# Designing a minibinder against a bacterial TPR protein

The target was a bacterial TPR repeat-containing protein.

Target sequence: MTTDSKASVSTDNAKPLSGPEMLERATEGFNLFQDGNFSESLAIFETLSAMDASEAYFQTALGACHLALEDLDTAVACFNRAIELDPTDITPFVNRGEAFLRQGRTTEAARDFQHAVSLDPEDKDPLSRRARMLAAAALESSDEASESEAPEDRS

Starting minibinder: MEKRKEAVAELLAEFIEELEKLESYEEQRKVITKAAKKLMEEYGMPLSKALRILMFLFYFLEQARKERQ

Here is the predicted structure of the unmutated complex.
Amino acid sequence: MTTDSKASVSTDNAKPLSGPEMLERATEGFNLFQDGNFSESLAIFETLSAMDASEAYFQTALGACHLALEDLDTAVACFNRAIELDPTDITPFVNRGEAFLRQGRTTEAARDFQHAVSLDPEDKDPLSRRARMLAAAALESSDEASESEAPEDRS
Amino acid sequence: MEKRKEAVAELLAEFIEELEKLESYEEQRKVITKAAKKLMEEYGMPLSKALRILMFLFYFLEQARKERQ
Repeated sequence: MTTDSKASVSTDNAKPLSGPEMLERATEGFNLFQDGNFSESLAIFETLSAMDASEAYFQTALGACHLALEDLDTAVACFNRAIELDPTDITPFVNRGEAFLRQGRTTEAARDFQHAVSLDPEDKDPLSRRARMLAAAALESSDEASESEAPEDRS
Repeated sequence: MEKRKEAVAELLAEFIEELEKLESYEEQRKVITKAAKKLMEEYGMPLSKALRILMFLFYFLEQARKERQ
């Protein structure tokens, strides 16, 4: 009558990935991100975060994808989770600070950038240098809105 | 832990040298992928550390390209 076929499991089983397999998938997601394919990159990191909810990097990557897609509230939520998982990682503080800036939350952004700098006091991580530049820009924007031109030759 | 850090540092230096010799962005991305996979499979590096190194190598590559343009 009907040919006996092996029906797929009703759960659509994707076998759990090993650490190295998750790294290869993350590399694929990162390459997609670098190529500007943010939605495809997001789908990969959604899958990875479902497989390993305790890996802070996947939350940081999810947040970066949402930030690139201008989903600012979702991006902040992802970076919050990344920070809870690893509060010593500089990346989610820098990225959350950038999301805060786009939301007009300048004080919160400056706090995040300053914290990222404090995590790398010897300036060995290029992300802390980015954080310094963004903190300075955020503070100058606030000062220029409330003051005249920068005073010269006083410092 | 100390011995693993020394081996990783030597491996990263080798990969950075390899990256600097290549002119093709596509070939450079392959070297980065190979480095990250090797760190986990051959050196037992935890996933979280391998992911950070992957990000560092991509950042290094992107900065070098910007300086040449």

However plausible they seem, the structures and binding effects described here were all computed, and none was measured.

## The binding face of helices 2 and 3

Taken alone, R52K gave a candidate predicted to bind about as tightly as the starting design. Arg52, on binder helix 3, had formed a salt bridge with target Asp89. Lysine kept the positive charge, but the candidate could not be placed reliably on the target, so the fate of the bridge was unknown. The starting sequence remained the working design.

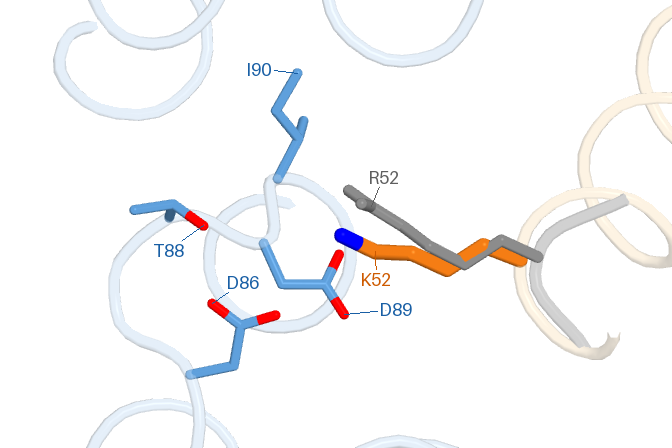
R52K near target Asp86, Thr88 and Asp89, with the old side chain gray, the new one orange and target residues blue. Only one of the repeated predictions is pictured each time, with dashes for its possible hydrogen bonds; the text follows the consensus of the predictions, so the two can differ.

With M40L/E62D present, the binder's hold was expected to loosen. Met40 on helix 2 had rested against target Gly19, Pro20 and Leu23, while binder Glu62 only grazed target Gln34. Both replacements shortened a side chain's reach, but no dependable complex emerged to show which mattered. The pair was discarded.

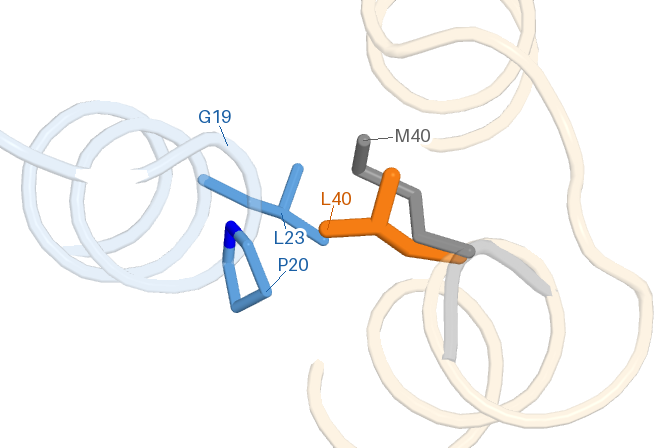
M40L beside target Gly19, Pro20 and Leu23.

Modelled with the target, R52K/Y59N/A64V seemed a stronger binder and became the working design. Lys52 paired with target Asp86 in place of Asp89. Asn59 lay against target Leu127, whereas Tyr59 had met Pro126, and binder position 64 made no lasting contact in either form. Since R52K alone had been neutral, the gain probably required at least one of its companions.

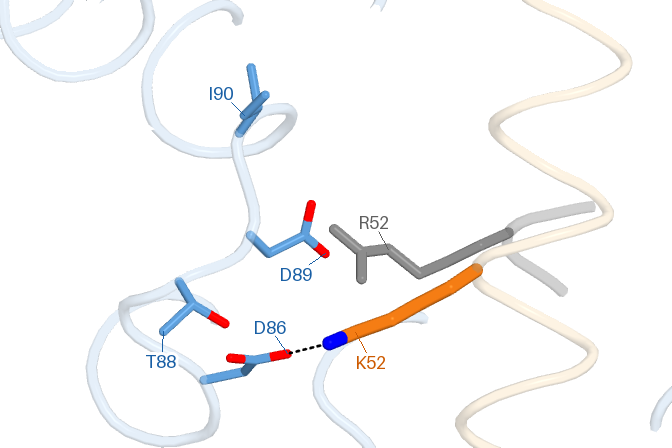
R52K with target Asp86, Thr88, Asp89 and Ile90.

On its own, T33A was predicted to bind more tightly than the working design and was carried forward. Thr33 on helix 2 had pressed against target Thr27, which the smaller alanine scarcely reached. Lost contact does not itself explain a gain, although alanine may have relieved crowding or stabilized the helix, which it favors more than threonine does.

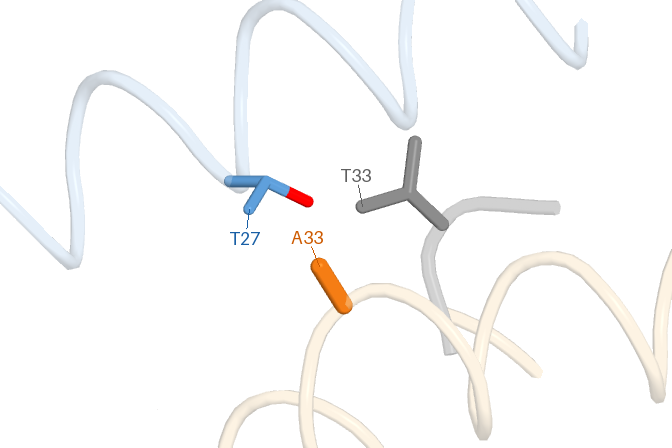
T33A opposite target Thr27.

## The nonpolar surface around target Leu23 and Phe30

Once L51W was introduced, the predicted hold loosened greatly. Binder Leu51 had nestled among target Leu23, Glu55, Tyr57 and Phe58. The candidate had no trustworthy placement, plausibly because a site that fitted leucine could not admit tryptophan's double ring. Leucine stayed.

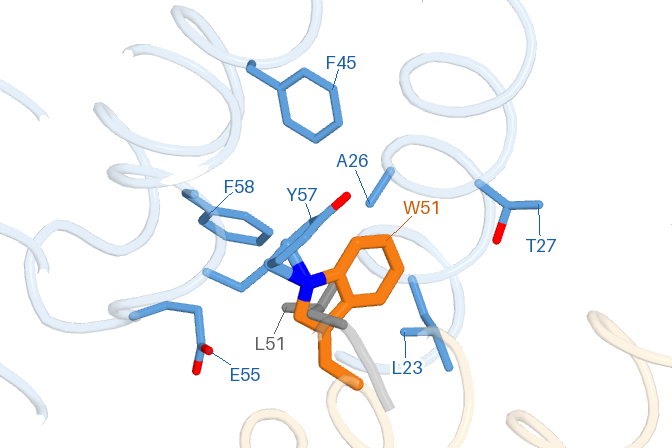
L51W amid target Leu23, Glu55, Tyr57 and Phe58.

The M40T candidate appeared a far weaker binder in the model and was rejected. Methionine had covered target Gly19, Pro20 and Leu23, whereas threonine yielded no reliable arrangement. A short, partly polar side chain probably served this nonpolar patch poorly.

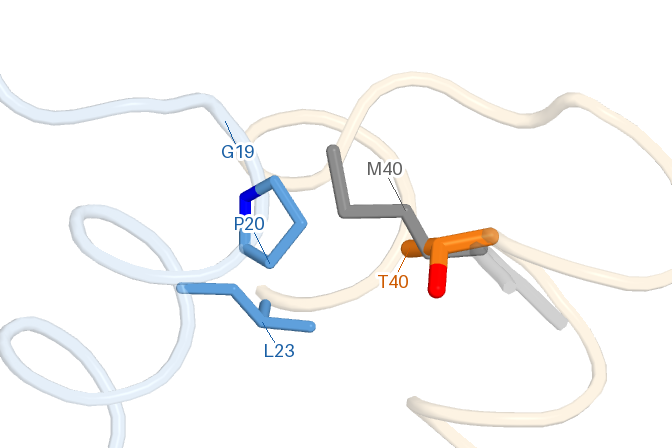
M40T laid onto the earlier design's pose, near target Gly19, Pro20 and Leu23.

Taken as a pair, M55W/F58T was predicted to bind less tightly than the working design. At binder position 55, tryptophan kept target Phe30 and Tyr57 but exchanged Thr91 for Ala64. At position 58, threonine kept target Gln34 but lost Phe30. The binder shifted, and its Lys52 gained a salt bridge to target Asp89. Either the lost aromatic contact or the added bulk could have been responsible, and neither mutation was kept.

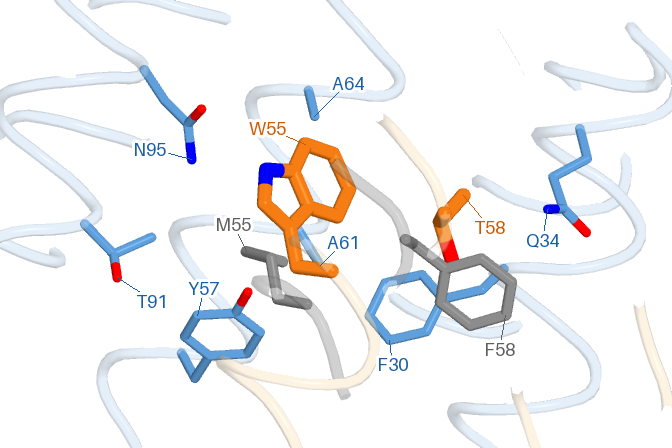
M55W/F58T with target Phe30, Gln34, Tyr57, Ala64 and Thr91.

## Helix 1 and the rim of the interface

With K5L/E62D in place, the hold was expected to stay about the same. Position 5 on binder helix 1 had no persistent target contact before or after, and Asp62 brushed target Gln34 as glutamate had. Although the binder moved, such marginal positions apparently mattered little. The working design was unchanged.

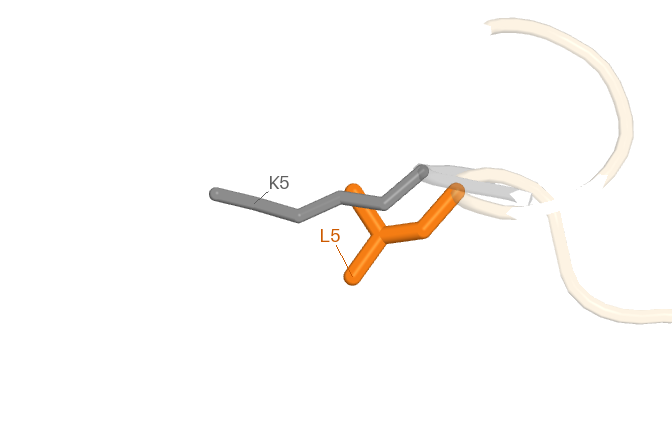
K5L, with the old binder laid onto the new pose and no target residue close enough to draw.

In the modelled complex, R29Q seemed a weaker binder. Arg29 on helix 2 had hydrogen-bonded to the backbone of target Asn31 and formed a salt bridge with Asp35. Glutamine still touched Asn31 and hydrogen-bonded to Asp35, but the backbone bond and charge pairing were gone. Binder Lys66 also came near the similarly charged target Arg130. Arginine was retained, its length and charge apparently suiting this site.

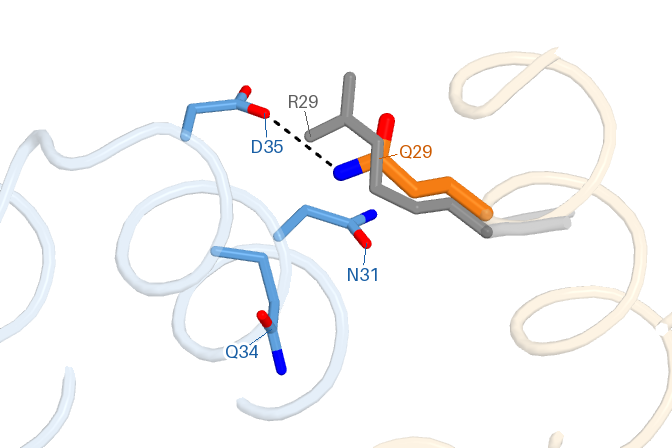
R29Q facing target Asn31, Gln34 and Asp35.

Taken together, K37V/F56E/N59W was predicted to bind far less tightly and was dropped. In the working design, Lys37 skimmed target Leu23, Phe56 leaned on target Leu127, and Asn59 no longer had a steady partner. The candidate could not be positioned with confidence. Placing a charged glutamate against leucine was one likely cost, but its effect was not separated from the others.

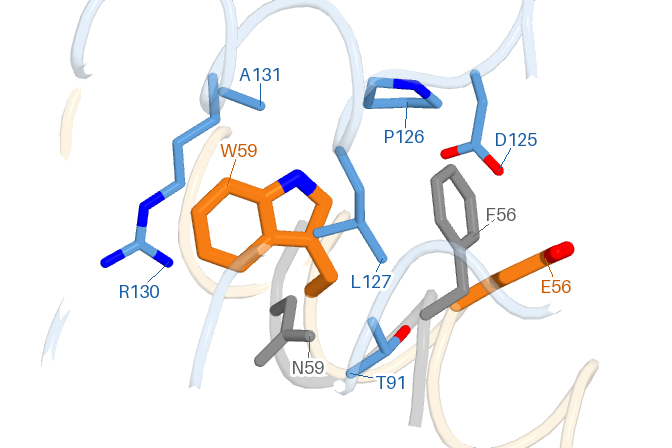
F56E/N59W near target Thr91, Asp125, Pro126, Leu127 and Arg130.

When Y25T/N59A was present, the computed hold loosened. Binder Tyr25 had lightly touched target Gln34 and Asp35, and threonine lost those contacts. Ala59 just reached target Pro126, where asparagine had made no regular contact, and the binder shifted. These small differences did not clearly explain the result, and the pair was set aside.

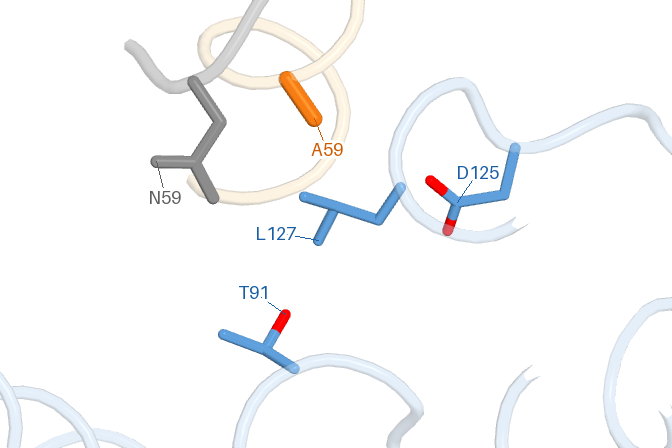
N59A near target Thr91, Asp125 and Leu127.

The F60Y/E62N/Q63E candidate, modelled on the target, seemed no different as a binder. Position 60 lacked a stable contact with either ring, Asn62 kept a glancing contact with target Gln34, and Glu63 gained one with target Arg130. The binder settled differently, but the new negative charge formed no salt bridge. None of these mutations was adopted.

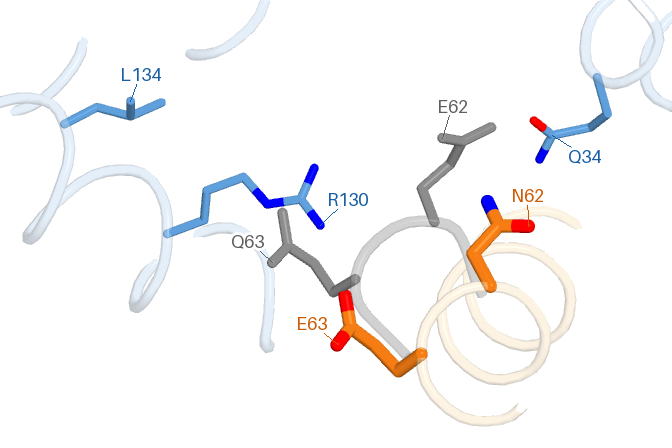
E62N/Q63E with target Gln34, Arg130 and Leu134.

## Helix 3 against the target's Gly19 to Asp35 stretch

As a set, K5Y/A9G/L47K was predicted to bind less tightly and was not kept. Binder Leu47 had contacted target Gly19, Met22 and Leu23. Lysine retained only Met22 of these, while adding salt bridges to target Asp52 and Glu55. Binder positions 5 and 9 stayed out of the interface. The bridges may not have repaid the lost nonpolar packing, or glycine may have destabilized helix 1.

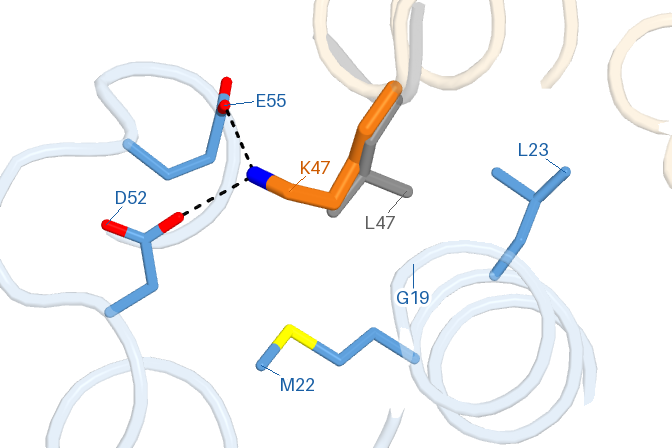
L47K among target Gly19, Met22, Leu23, Asp52 and Glu55.

With L47V/L54V/F58Y, the hold was expected to loosen sharply. Binder Leu47 had covered the target's Leu23 patch, Leu54 had met target Ala26, Thr27 and Phe30, and binder Phe58 had met target Phe30 and Gln34. No convincing complex was obtained, and the candidate was rejected. Valine is shorter than leucine and less suited to helices, but no single mutation could be blamed.

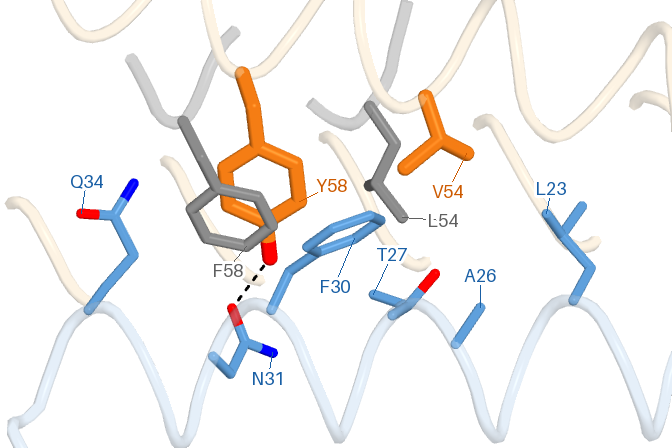
L54V/F58Y beside target Ala26, Thr27, Phe30 and Gln34.

Modelled in complex, A9E/A50V appeared a stronger binder and became the working design. Val50 sat against target Leu23 as alanine had, position 9 still had no steady contact, and binder Met55 lost its contact with target Thr91. Valine may have filled the space beside Leu23 more fully, although an indirect contribution from Glu9 could not be excluded.

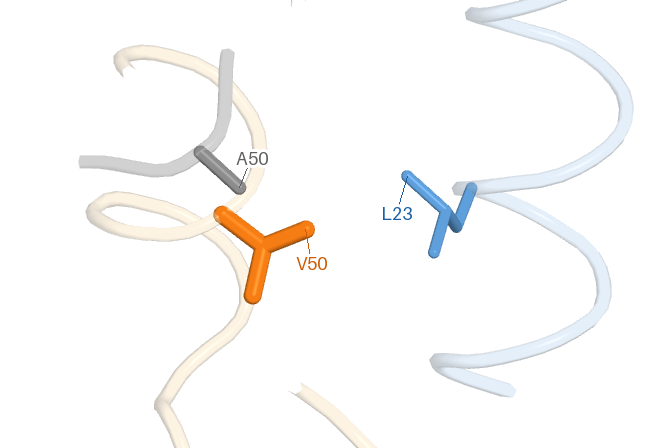
A50V against target Leu23.

Taken jointly, L47F/S48N was predicted to bind far less tightly than the working design. Binder Leu47 had lain against target Met22 and Leu23, and Ser48 had just reached target Glu55 and Tyr57. Both replacements were larger and may have crowded this end of helix 3, but the placement was too uncertain to tell. Both were discarded.

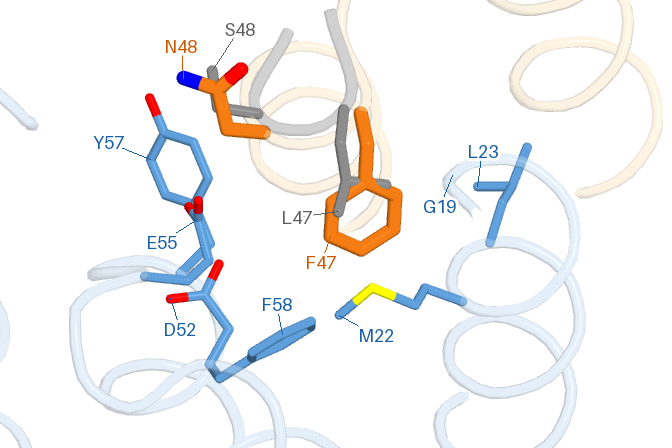
L47F/S48N near target Met22, Leu23, Glu55 and Tyr57.

With M40L/L54Q present, the predicted hold tightened, and both mutations were carried forward. Binder Leu54 had rested on target Thr27 and Phe30, whereas glutamine hydrogen-bonded to Thr27 and Tyr57. Leu40 kept target Pro20 and Leu23 but lost Gly19. Elsewhere, binder Tyr25 gained packing against target Gln34, and Met55 against target Thr60 and Thr91. Because M40L had earlier belonged to a poorer candidate, the amide between two hydroxyl-bearing residues was the likelier benefit, though it was never tested alone.

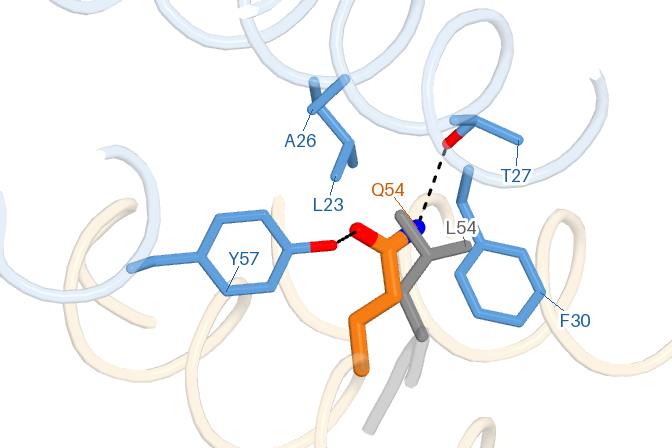
L54Q among target Thr27, Phe30 and Tyr57.

The modelled F58Y candidate seemed to bind about as well as the working design. Tyrosine preserved the ring contact with target Phe30, suggesting that either aromatic residue could serve. Binder Gln54 lost its bond to target Tyr57, and Met55 lost target Thr60 and Thr91, without evident cost. Phenylalanine was retained.

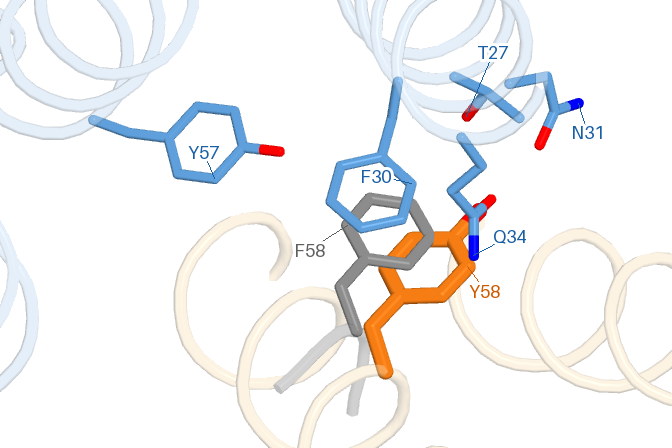
F58Y near target Phe30, Gln34 and Tyr57.

## The whole interface

The best design carried A9E/T33A/M40L/A50V/R52K/L54Q/Y59N/A64V. It was predicted to be a far better binder than the start, with moderate confidence in its interface.

Final sequence: MEKRKEAVEELLAEFIEELEKLESYEEQRKVIAKAAKKLLEEYGMPLSKVLKIQMFLFNFLEQVRKERQ

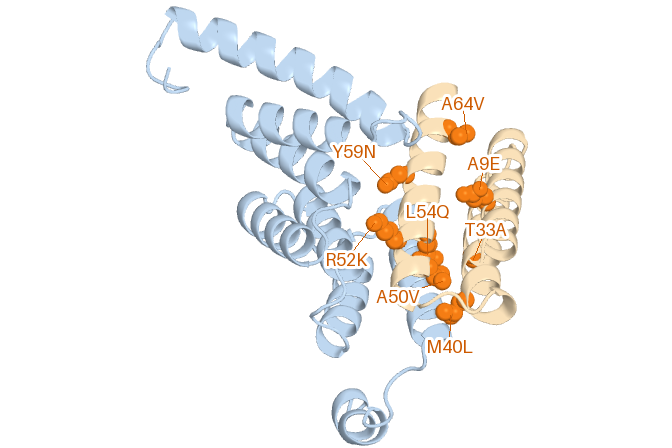
The final complex, with the target pale blue, the binder pale orange and side chains that differ from the start as orange spheres.

The predictions favored a nonpolar cluster of binder Ala36, Leu40, Leu47 and Val50 around target Leu23, with Leu51 and Met55 against target Tyr57. They also favored an aromatic ring at binder position 58 against target Phe30, and a small alanine at 33. In the best design, Phe56 and Phe60 lay against target Pro126.

Among polar contacts, the predictions favored binder Arg29 reaching target Asn31 and Asp35. The best design also paired Gln54 with target Thr27 and Tyr57, Lys52 with target Asp86 and Thr88, and Asn59 with target Thr91, although each of these was adopted alongside other mutations.

The clearest things to avoid were tryptophan at binder position 51, threonine at 40 and glutamine at 29. Combined mutations also cautioned against replacing Leu47 or putting a negative charge at 56. Overall, the predictions favored closely sized nonpolar side chains at the center, joined by polar ones able to reach a specific partner on the target.